User: The target is a bacterial isomerase, with this sequence: MQLDIFQVDAFSATPFGGNPAAVCPLQAWLPDATLQRIAAENNLSETAYFVRNGEGFELRWFTPTVEVDLCGHATLAAAWVLFEQLHEPSDVLRFTTRSGELRVRRDGERLSMDFPAKQPVAVEIAPGLLHALGLSSAQALYRTDDYLLVVEDEASIAGLTPDFAALARFDVRGIAVTAPGREFDFVSRWFGPNVGVNEDPVTGSAHTSLAPYWAARLGKKRLSAQQGGARKGQLWCEVLDNGRVLISGQGALYLKGTIFL
The starting minibinder is: RPSREELEEEFEERMPEIGSNFLRISLPAFLQEFPESSGDGASEEEFEEAFEPFLENFLVIMLDIFNFQFRRLLERLR

Folding the sequences together gives this model.
């Protein structure tokens, strides 16, 4: 059996940036064990699979060890393959997923995903959090599924020394550390040792709360963002009047090939 | 090198905008917990009990942003 495979750097205009994902278009679903083995062999953060279903697609995501309910960057990567490699004619893709329907719209060179905004909740800075990050101070801490730690500037972000074992002890999905940017409206880094990702290069889902916060603080509805440490990606966020956020990015093809089973 | 008066005017113009933008995002998301349909929707009593903590959190975040913007104003005056 032969299957097409693409490796796409999501949230990057060029290779080596953003968040890499594998994408395997399928004509029909394979056994779950086979999908899991392919994802393990690829050994990327996620492998996305899609099958056409009428005018839309079914979409699933696998880490090397488990199927997940939602993955934003792998959804963007799958949409990129459909638009740029398979030449899907519509400007809107509809995906049926474990987390419900997802839509990805082509908007020039960017692909846009629409999500509910997540209201951050102000909390006291948890004991040990600053030490675990190598910080002496922070401006504020907020919580959703993640901690959102606001720090002074990009230098504070660049100088983080995360202790992932210590960070794993906090009862959150991940820790976003964020600051005002010089070339971008804001910057961030995201650490998720609790979900098996010490540092994620680009975390689209974290921007469902980062964007509302920075939109309010900067007085802007449309925001440019950069995430990452050594490996970086770019996102554009738009906060909408209906309680939703558009999260947009580009994609770059790194690898196109054939899997032999 | 803005004057003190220019900085004070900028500050006064931005604070209502910051509040308005936050409410435009946060209030619709909060209200979606209370749909008009019955069944799994929240009661009026549940809405009132949830609204006070929502308002308190909004005010805390606005005060954080206000203090941050005010500190930046003071730095620009030096």
């Amino acid at each position: 059996m032969q299957l097409d495979i693409f490796q796409v750097d999501a949230f990057s205009a060029t290779p080596f940036g953003g968040n890499p994902a594998a994408v395997c278009p399928l004509q029909a679903w394979l056994p779950d064990a086979t999908l899991q083995r392919i994802a393990a062999e690829n050994n990327l953060s996620e492998t996305a699979y899609f099958v056409r279903n009428g005018e839309g697609f079914e979409l699933r995501w696998f880490t090397p060890t488990v199927e997940v309910d939602l993955c934003g960057h792998a959804t963007l990567a799958a949409a990129w393959v459909l638009f740029e490699q398979l030449h899907e004619p519509s400007d809107v893709l509809r995906f049926t997923t474990r987390s419900g329907e997802l839509r990805v719209r082509r908007d020039g060179e960017r692909l846009s995903m629409d999500f509910p905004a997540k209201q951050p909740v102000a909390v006291e800075i948890a004991p040990g959090l600053l030490h675990a990050l190598g910080l002496s101070s922070a401006q504020a801490l907020y919580r959703t599924d993640d901690y959102l730690l606001v720090v002074e500037d990009e230098a504070s972000i660049a100088g983080l020394t995360p202790d992932f074992a210590a960070l794993a002890r906090f009862d959150v999905r991940g820790i976003a550390v964020t600051a005002p940017g010089r070339e971008f409206d804001f910057v961030s880094r995201w650490f998720g040792p609790n979900v098996g990702v010490n540092e994620d290069p680009v975390t689209g889902s974290a921007h469902t709360s980062l964007a509302p916060y920075w939109a309010a603080r900067l007085g802007k509805k449309r925001l440019s963002a950069q995430q990452g440490g050594a490996r970086k990606g770019q996102l554009w966020c738009e906060v909408l009047d209906n309680g939703r956020v558009l999260i947009s990015g580009q994609g770059a093809l790194y690898l196109k090939g054939t899997i032999f089973l | 090198r803005p004057s003190r008066e220019e900085l004070e005017e900028e500050f006064e113009e931005r604070m209502p905008e910051i509040g308005s933008n936050f409410l435009r995002i946060s209030l619709p998301a909060f209200l979606q917990e209370f749909p008009e349909s019955s069944g799994d929707g929240a009661s009026e009593e549940e809405f009132e009990e949830a609204f006070e903590p929502f308002l308190e959190n909004f005010l805390v975040i606005m005060l954080d942003i206000f203090n941050f913007q005010f500190r930046r104003l003071l730095e620009r005056l030096r």
Where is the site?

Reply: It spans a target helix carrying Tyr213, Ala216 and Arg217, strands bearing Gln139, Tyr142 and Val239, and loops including Ala117 to Ala122. Below, residues numbered above 100 are the target's, and the rest are the binder's. All structures and binding effects here come from prediction, not laboratory measurement.

User: The starting design has no reliable placement on the target, so no contacts can be assigned. Explain what p.Arg14Phe/p.Glu17Asn/p.Ile18Leu/p.Ser26Tyr does to binding.

Reply: It leaves predicted binding about unchanged. Despite added aromatics, the binder's first helix finds no definite position, and the starting design remains the current lead.

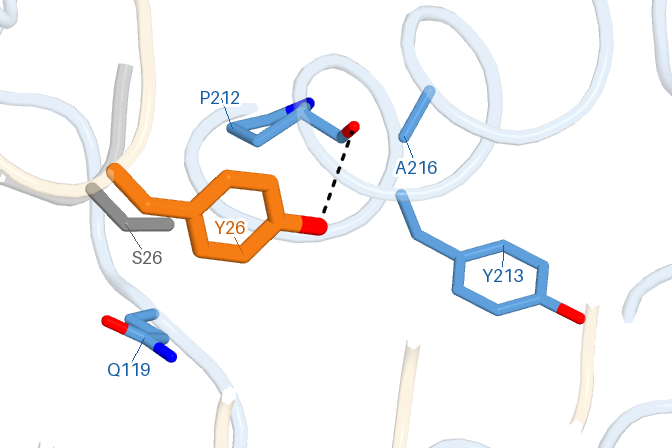
The p.Ser26Tyr mutation near Gln119, Tyr213 and Ala216, with old side chains gray, new ones orange and target residues blue. The close-ups each come from a single predicted structure, whose polar contacts are dashed; some don't hold up in repeat predictions, and the text doesn't count them.

User: Does p.Gly19Ala/p.Phe22Tyr/p.Pro35Ala/p.Ile61Val push the affinity of this unplaced binder up or down?

Reply: Neither direction, the predictions suggest. Alanine generally suits helices better than glycine or proline, but placement stays uncertain and nothing is kept.

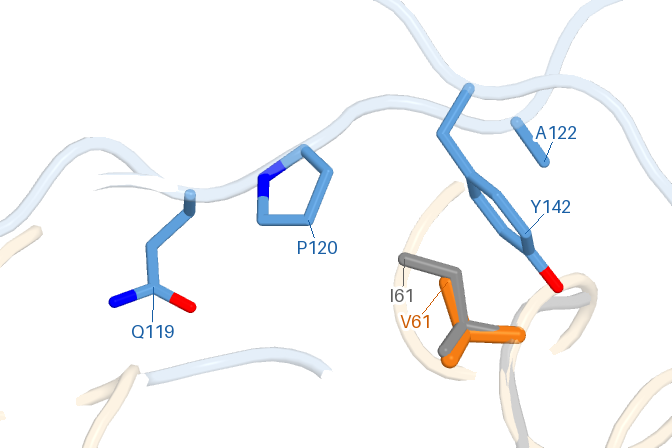
The p.Ile61Val mutation near Gln119, Pro120 and Tyr142.

User: With p.Asn57Arg/p.Gln69Glu, at second-helix positions without known contacts, would binding suffer?

Reply: Yes, predicted binding would suffer, so both mutations are dropped. Each adds a charge, but neither design settles on the target, so contacts offer no explanation.

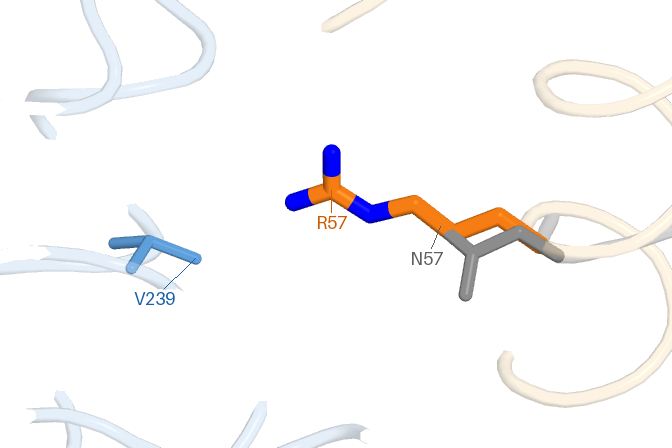
The p.Asn57Arg mutation near Val239, with the old binder overlaid on the new pose.

User: Characterise the effect of p.Ile18Met/p.Ser37Lys, two first-helix positions with no assigned partners.

Reply: Very favourable: predicted binding improves greatly, and this becomes the current lead. The binder now has a definite position, with Met18 against Ala216 and Arg217, while Lys37 makes no lasting contact. Flexible methionine may mould to the target helix, though the trial doesn't separate the two mutations.

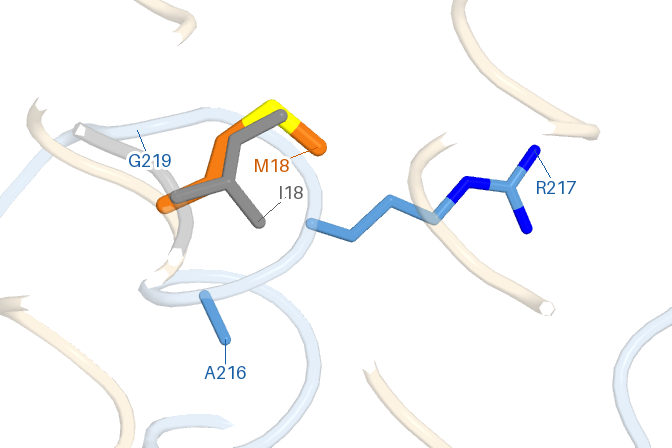
The p.Ile18Met mutation near Ala216, Arg217 and Gly219.

User: Glu17 touches Gly219, Arg24 forms a salt bridge with Asp241, Ser26 meets Gln119, and Asp64 hydrogen-bonds to Tyr142. Does p.Glu17Lys/p.Arg24Met/p.Ser26Ala/p.Asp64Pro bind more tightly than the current lead?

Reply: No; predicted binding is far weaker, and the mutations are discarded. The placement is lost, perhaps because polar partners disappear while proline distorts the second helix.

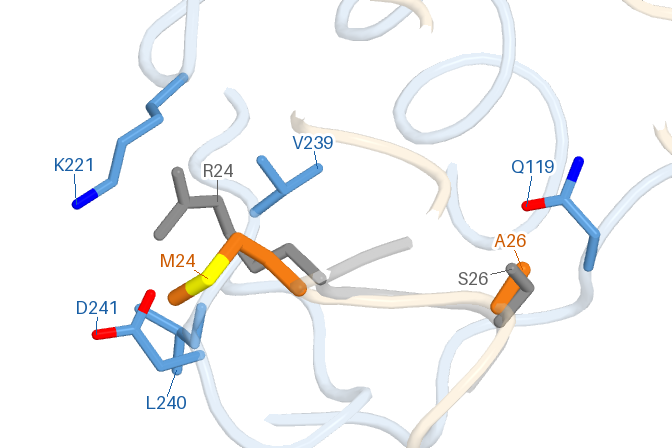
The p.Arg24Met/p.Ser26Ala mutations overlaid on the earlier pose, near Gln119, Lys221 and Asp241.

User: Arg14 lies against Gly219 and the like-charged Lys220, Glu17 against Gly219, and Met18 against Ala216 and Arg217. Explain what p.Arg14Ile/p.Glu17Gln/p.Met18Gly does.

Reply: It severely impairs predicted binding and is not kept. No dependable pose remains. Glycine removes the side chain at 18 and loosens helices, which could outweigh any relief of charge repulsion.

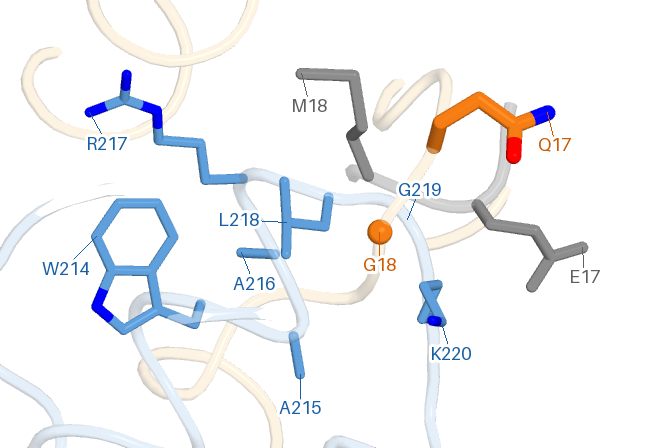
The p.Glu17Gln/p.Met18Gly mutations overlaid on the earlier pose, near Ala216, Arg217 and Gly219.

User: Met18 and Ile65 both touch Ala216 and Arg217, Ile65 also reaches Tyr213, and Val60 meets Ala122. Does p.Met18Trp/p.Val60Trp/p.Ile65Asn push affinity up or down?

Reply: Sharply down, as modelled, so the current lead stands. The binder no longer settles. The tryptophans may crowd the interface, and polar asparagine probably replaces isoleucine's nonpolar contact poorly.

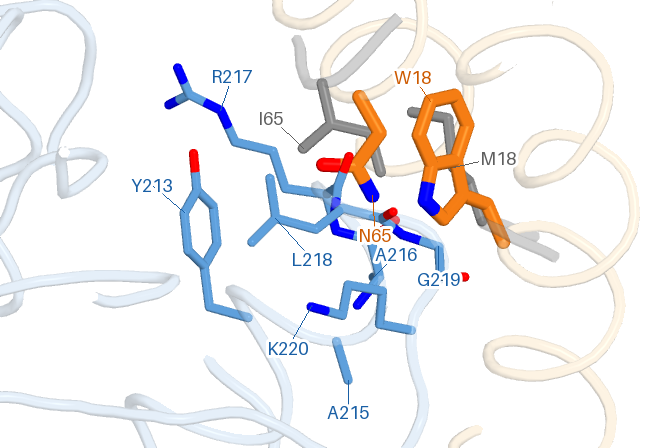
The p.Met18Trp/p.Ile65Asn mutations overlaid on the earlier pose, near Tyr213, Ala216 and Arg217.

User: Met18 rests against Ala216 and Arg217, Ala29 has no regular partner, and Ile61 touches Tyr142. With p.Met18Ile/p.Ala29Ile/p.Ile61Phe, would binding suffer?

Reply: No, predicted binding would improve, making this the current lead. The binder shifts, losing Arg24's salt bridge, and Ile18 only grazes the target. Ile29 now reaches Ala117, Gln119, Pro212 and Gly243, while Phe61 spans Tyr142, Tyr213, Ala216 and Arg217. These larger nonpolar side chains plausibly take over the anchoring.

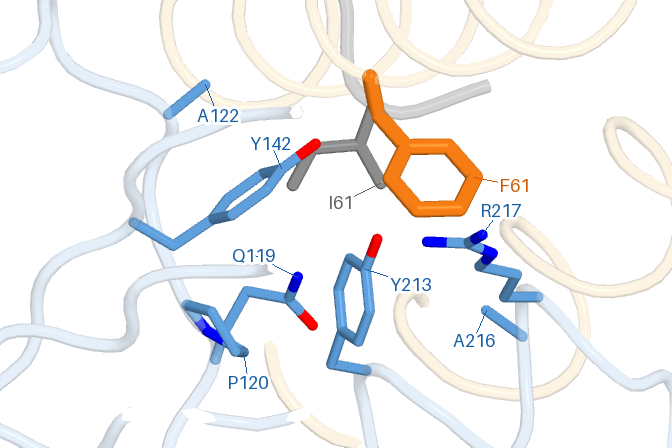
The p.Ile61Phe mutation near Tyr142, Tyr213, Ala216 and Arg217.

User: Phe22 touches Ala216, and Ile29 sits among Ala117, Gln119, Pro212 and Gly243. Characterise the effect of p.Phe22His/p.Ile29Tyr.

Reply: Very unfavourable: predicted binding falls steeply, and neither mutation stays. The pose becomes unreliable. Histidine may be too polar beside Ala216, or tyrosine too bulky at 29.

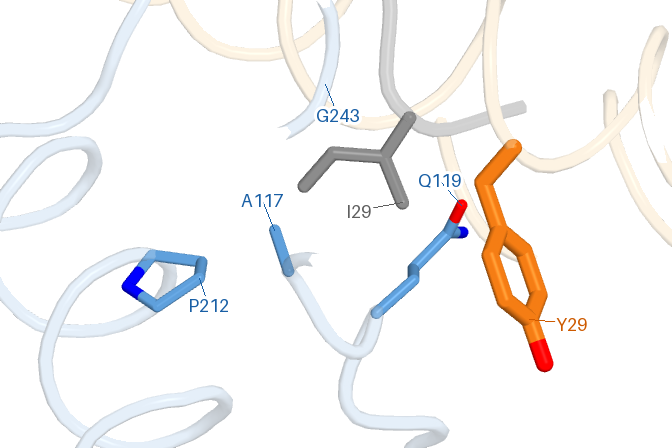
The p.Ile29Tyr mutation near Ala117, Gln119, Pro212 and Gly243.

User: Asn21 contacts Ala216 and Gly219, and Phe68 contacts Gln139 and Arg217. Does p.Asn21Met/p.Phe68His bind more tightly than the current lead?

Reply: No; predicted binding is essentially unchanged, so the current lead stays. Met21 additionally reaches Lys221, while His68 hydrogen-bonds to Gln139 but leaves Arg217. Gains and losses may cancel.

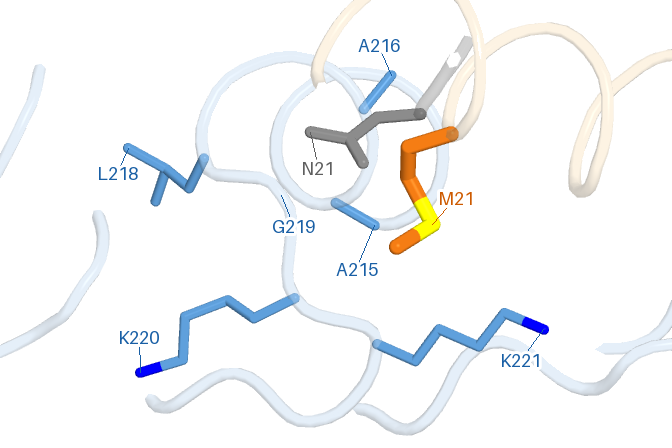
The p.Asn21Met mutation near Ala216, Gly219 and Lys221.

User: Phe22 meets Ala216, Ile29 nestles by Ala117 and Gln119, and Glu33 brushes Ala117. Explain what p.Phe22Glu/p.Ile29Val/p.Glu33Asp does.

Reply: It greatly impairs predicted binding and is set aside. The binder loses its definite position. Charge against nonpolar Ala216 is a likelier cause than valine's smaller size, since an earlier design docks with just alanine at 29.

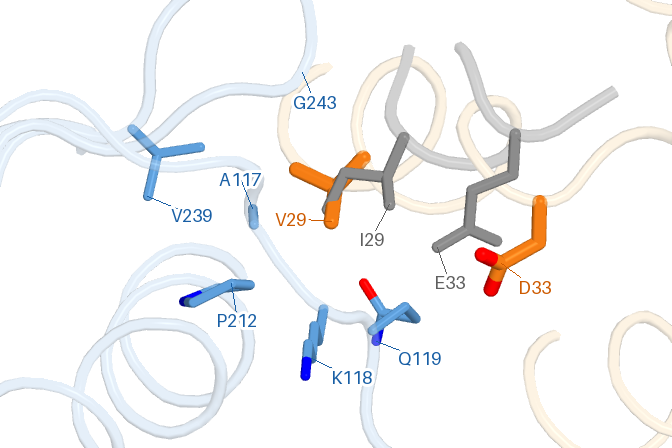
The p.Ile29Val/p.Glu33Asp mutations near Ala117, Lys118 and Gln119.

User: Arg14 skims Arg217, while Asp64 touches Ala140 and hydrogen-bonds to Tyr142. Does p.Arg14Trp/p.Asp64Tyr push affinity up or down?

Reply: Far down in the predictions, so both are dropped. Trp14 finds no consistent partner. Tyr64 touches Ala122, Ala140 and Tyr142 without the hydrogen bond, and Phe22, Ile29 and Phe61 each lose a contact. The bulky ring may unseat the binder.

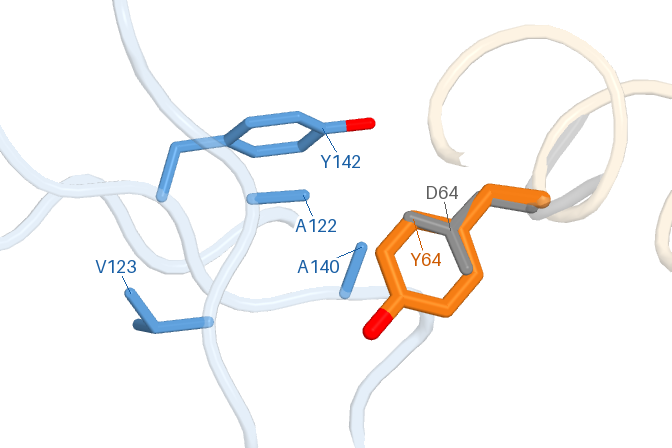
The p.Asp64Tyr mutation near Ala122, Ala140 and Tyr142.

User: Asn21 and Phe22 touch Ala216, Asn21 also meets Gly219, and Gln69 has no stable contact. With p.Asn21Asp/p.Phe22Met/p.Gln69Arg, would binding suffer?

Reply: No, binding is expected to improve, and this becomes the current lead. Asp21 disengages, Met22 preserves the nonpolar contact with Ala216, and Arg69 hydrogen-bonds to Ala216's backbone. Arginine's reach and hydrogen-bond donors probably suit an exposed carbonyl there, though its contribution isn't isolated.

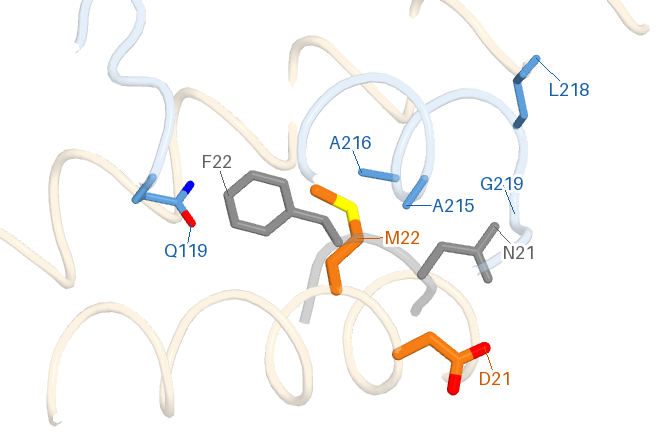
The p.Asn21Asp/p.Phe22Met mutations near Ala215, Ala216 and Gly219.

User: Ser20 and Asp40 lack partners, Ile25 touches Val239, and Gln32 hydrogen-bonds to Arg244 and Gly243's backbone. Characterise the effect of p.Ser20Glu/p.Ile25Asn/p.Gln32Asn/p.Asp40Gly.

Reply: Favourable: predicted binding improves, and all four join the current lead. Asn25 hydrogen-bonds to Lys221, Asn32 switches to Asn242's backbone, and Phe61 gains Pro120. Glu20 and Gly40 stay unengaged. Short amides may suit this polar edge of the site.

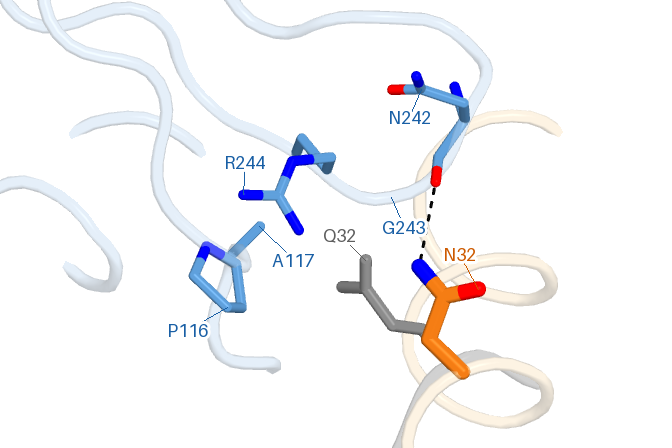
The p.Gln32Asn mutation near Asn242, Gly243 and Arg244.

User: Arg4 and Glu9 in the first helix and Ala42 in the loop make no lasting target contact. Does p.Arg4Glu/p.Glu9Ala/p.Ala42Gly bind more tightly than the current lead?

Reply: No; predicted binding is much weaker, so none is kept. The new residues don't engage either, yet Met22 leaves Ala216, and Asn25 and Ser26 lose their hydrogen bonds, despite new contacts elsewhere. The effect seems indirect, and the contacts don't reveal its cause.

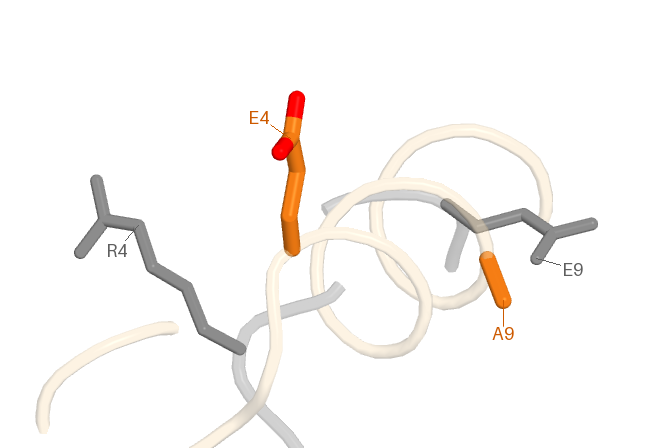
The p.Arg4Glu/p.Glu9Ala mutations, with the old binder overlaid on the new pose and no target residue close enough to draw.

User: Which design is best overall?

Reply: The one completed by p.Ser20Glu/p.Ile25Asn/p.Gln32Asn/p.Asp40Gly, which has a confidently modelled interface and far better predicted binding than the start: RPSREELEEEFEERMPEIGEDMLRNSLPIFLNEFPEKSGGGASEEEFEEAFEPFLENFLVFMLDIFNFRFRRLLERLR

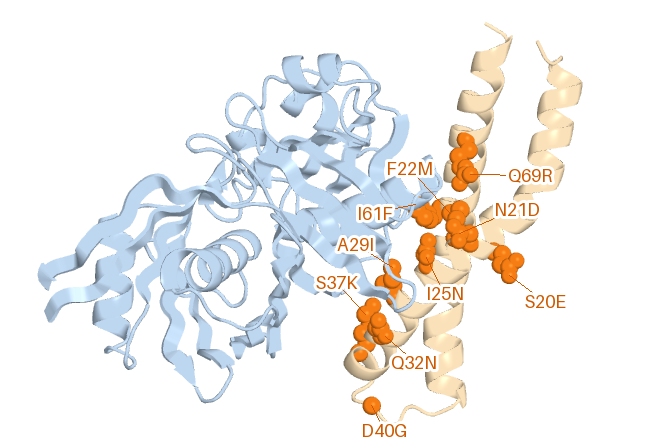
The final complex, with the target pale blue, the binder pale orange and side chains differing from the start as orange spheres.

User: What does this target want from a binder?

Reply: The predictions favour a nonpolar centre: Phe61 between Tyr142 and Tyr213, Ile65 along the target helix, Phe68 by Gln139 and Arg217, Met22 against Ala216, and Ile29 against the loop from Ala117 to Gln119. Around it they favour hydrogen bonds: Asp64 to Tyr142, Ser26 to Gln119, Asn25 to Lys221, and Asn32 and Arg69 to the backbones of Asn242 and Ala216.

They disfavour polar or charged residues at 22 and 65, tyrosine at 29 or 64, and proline within the second helix, and they suggest caution even far from the interface. Because every trial combines mutations, these single-position preferences remain inferences.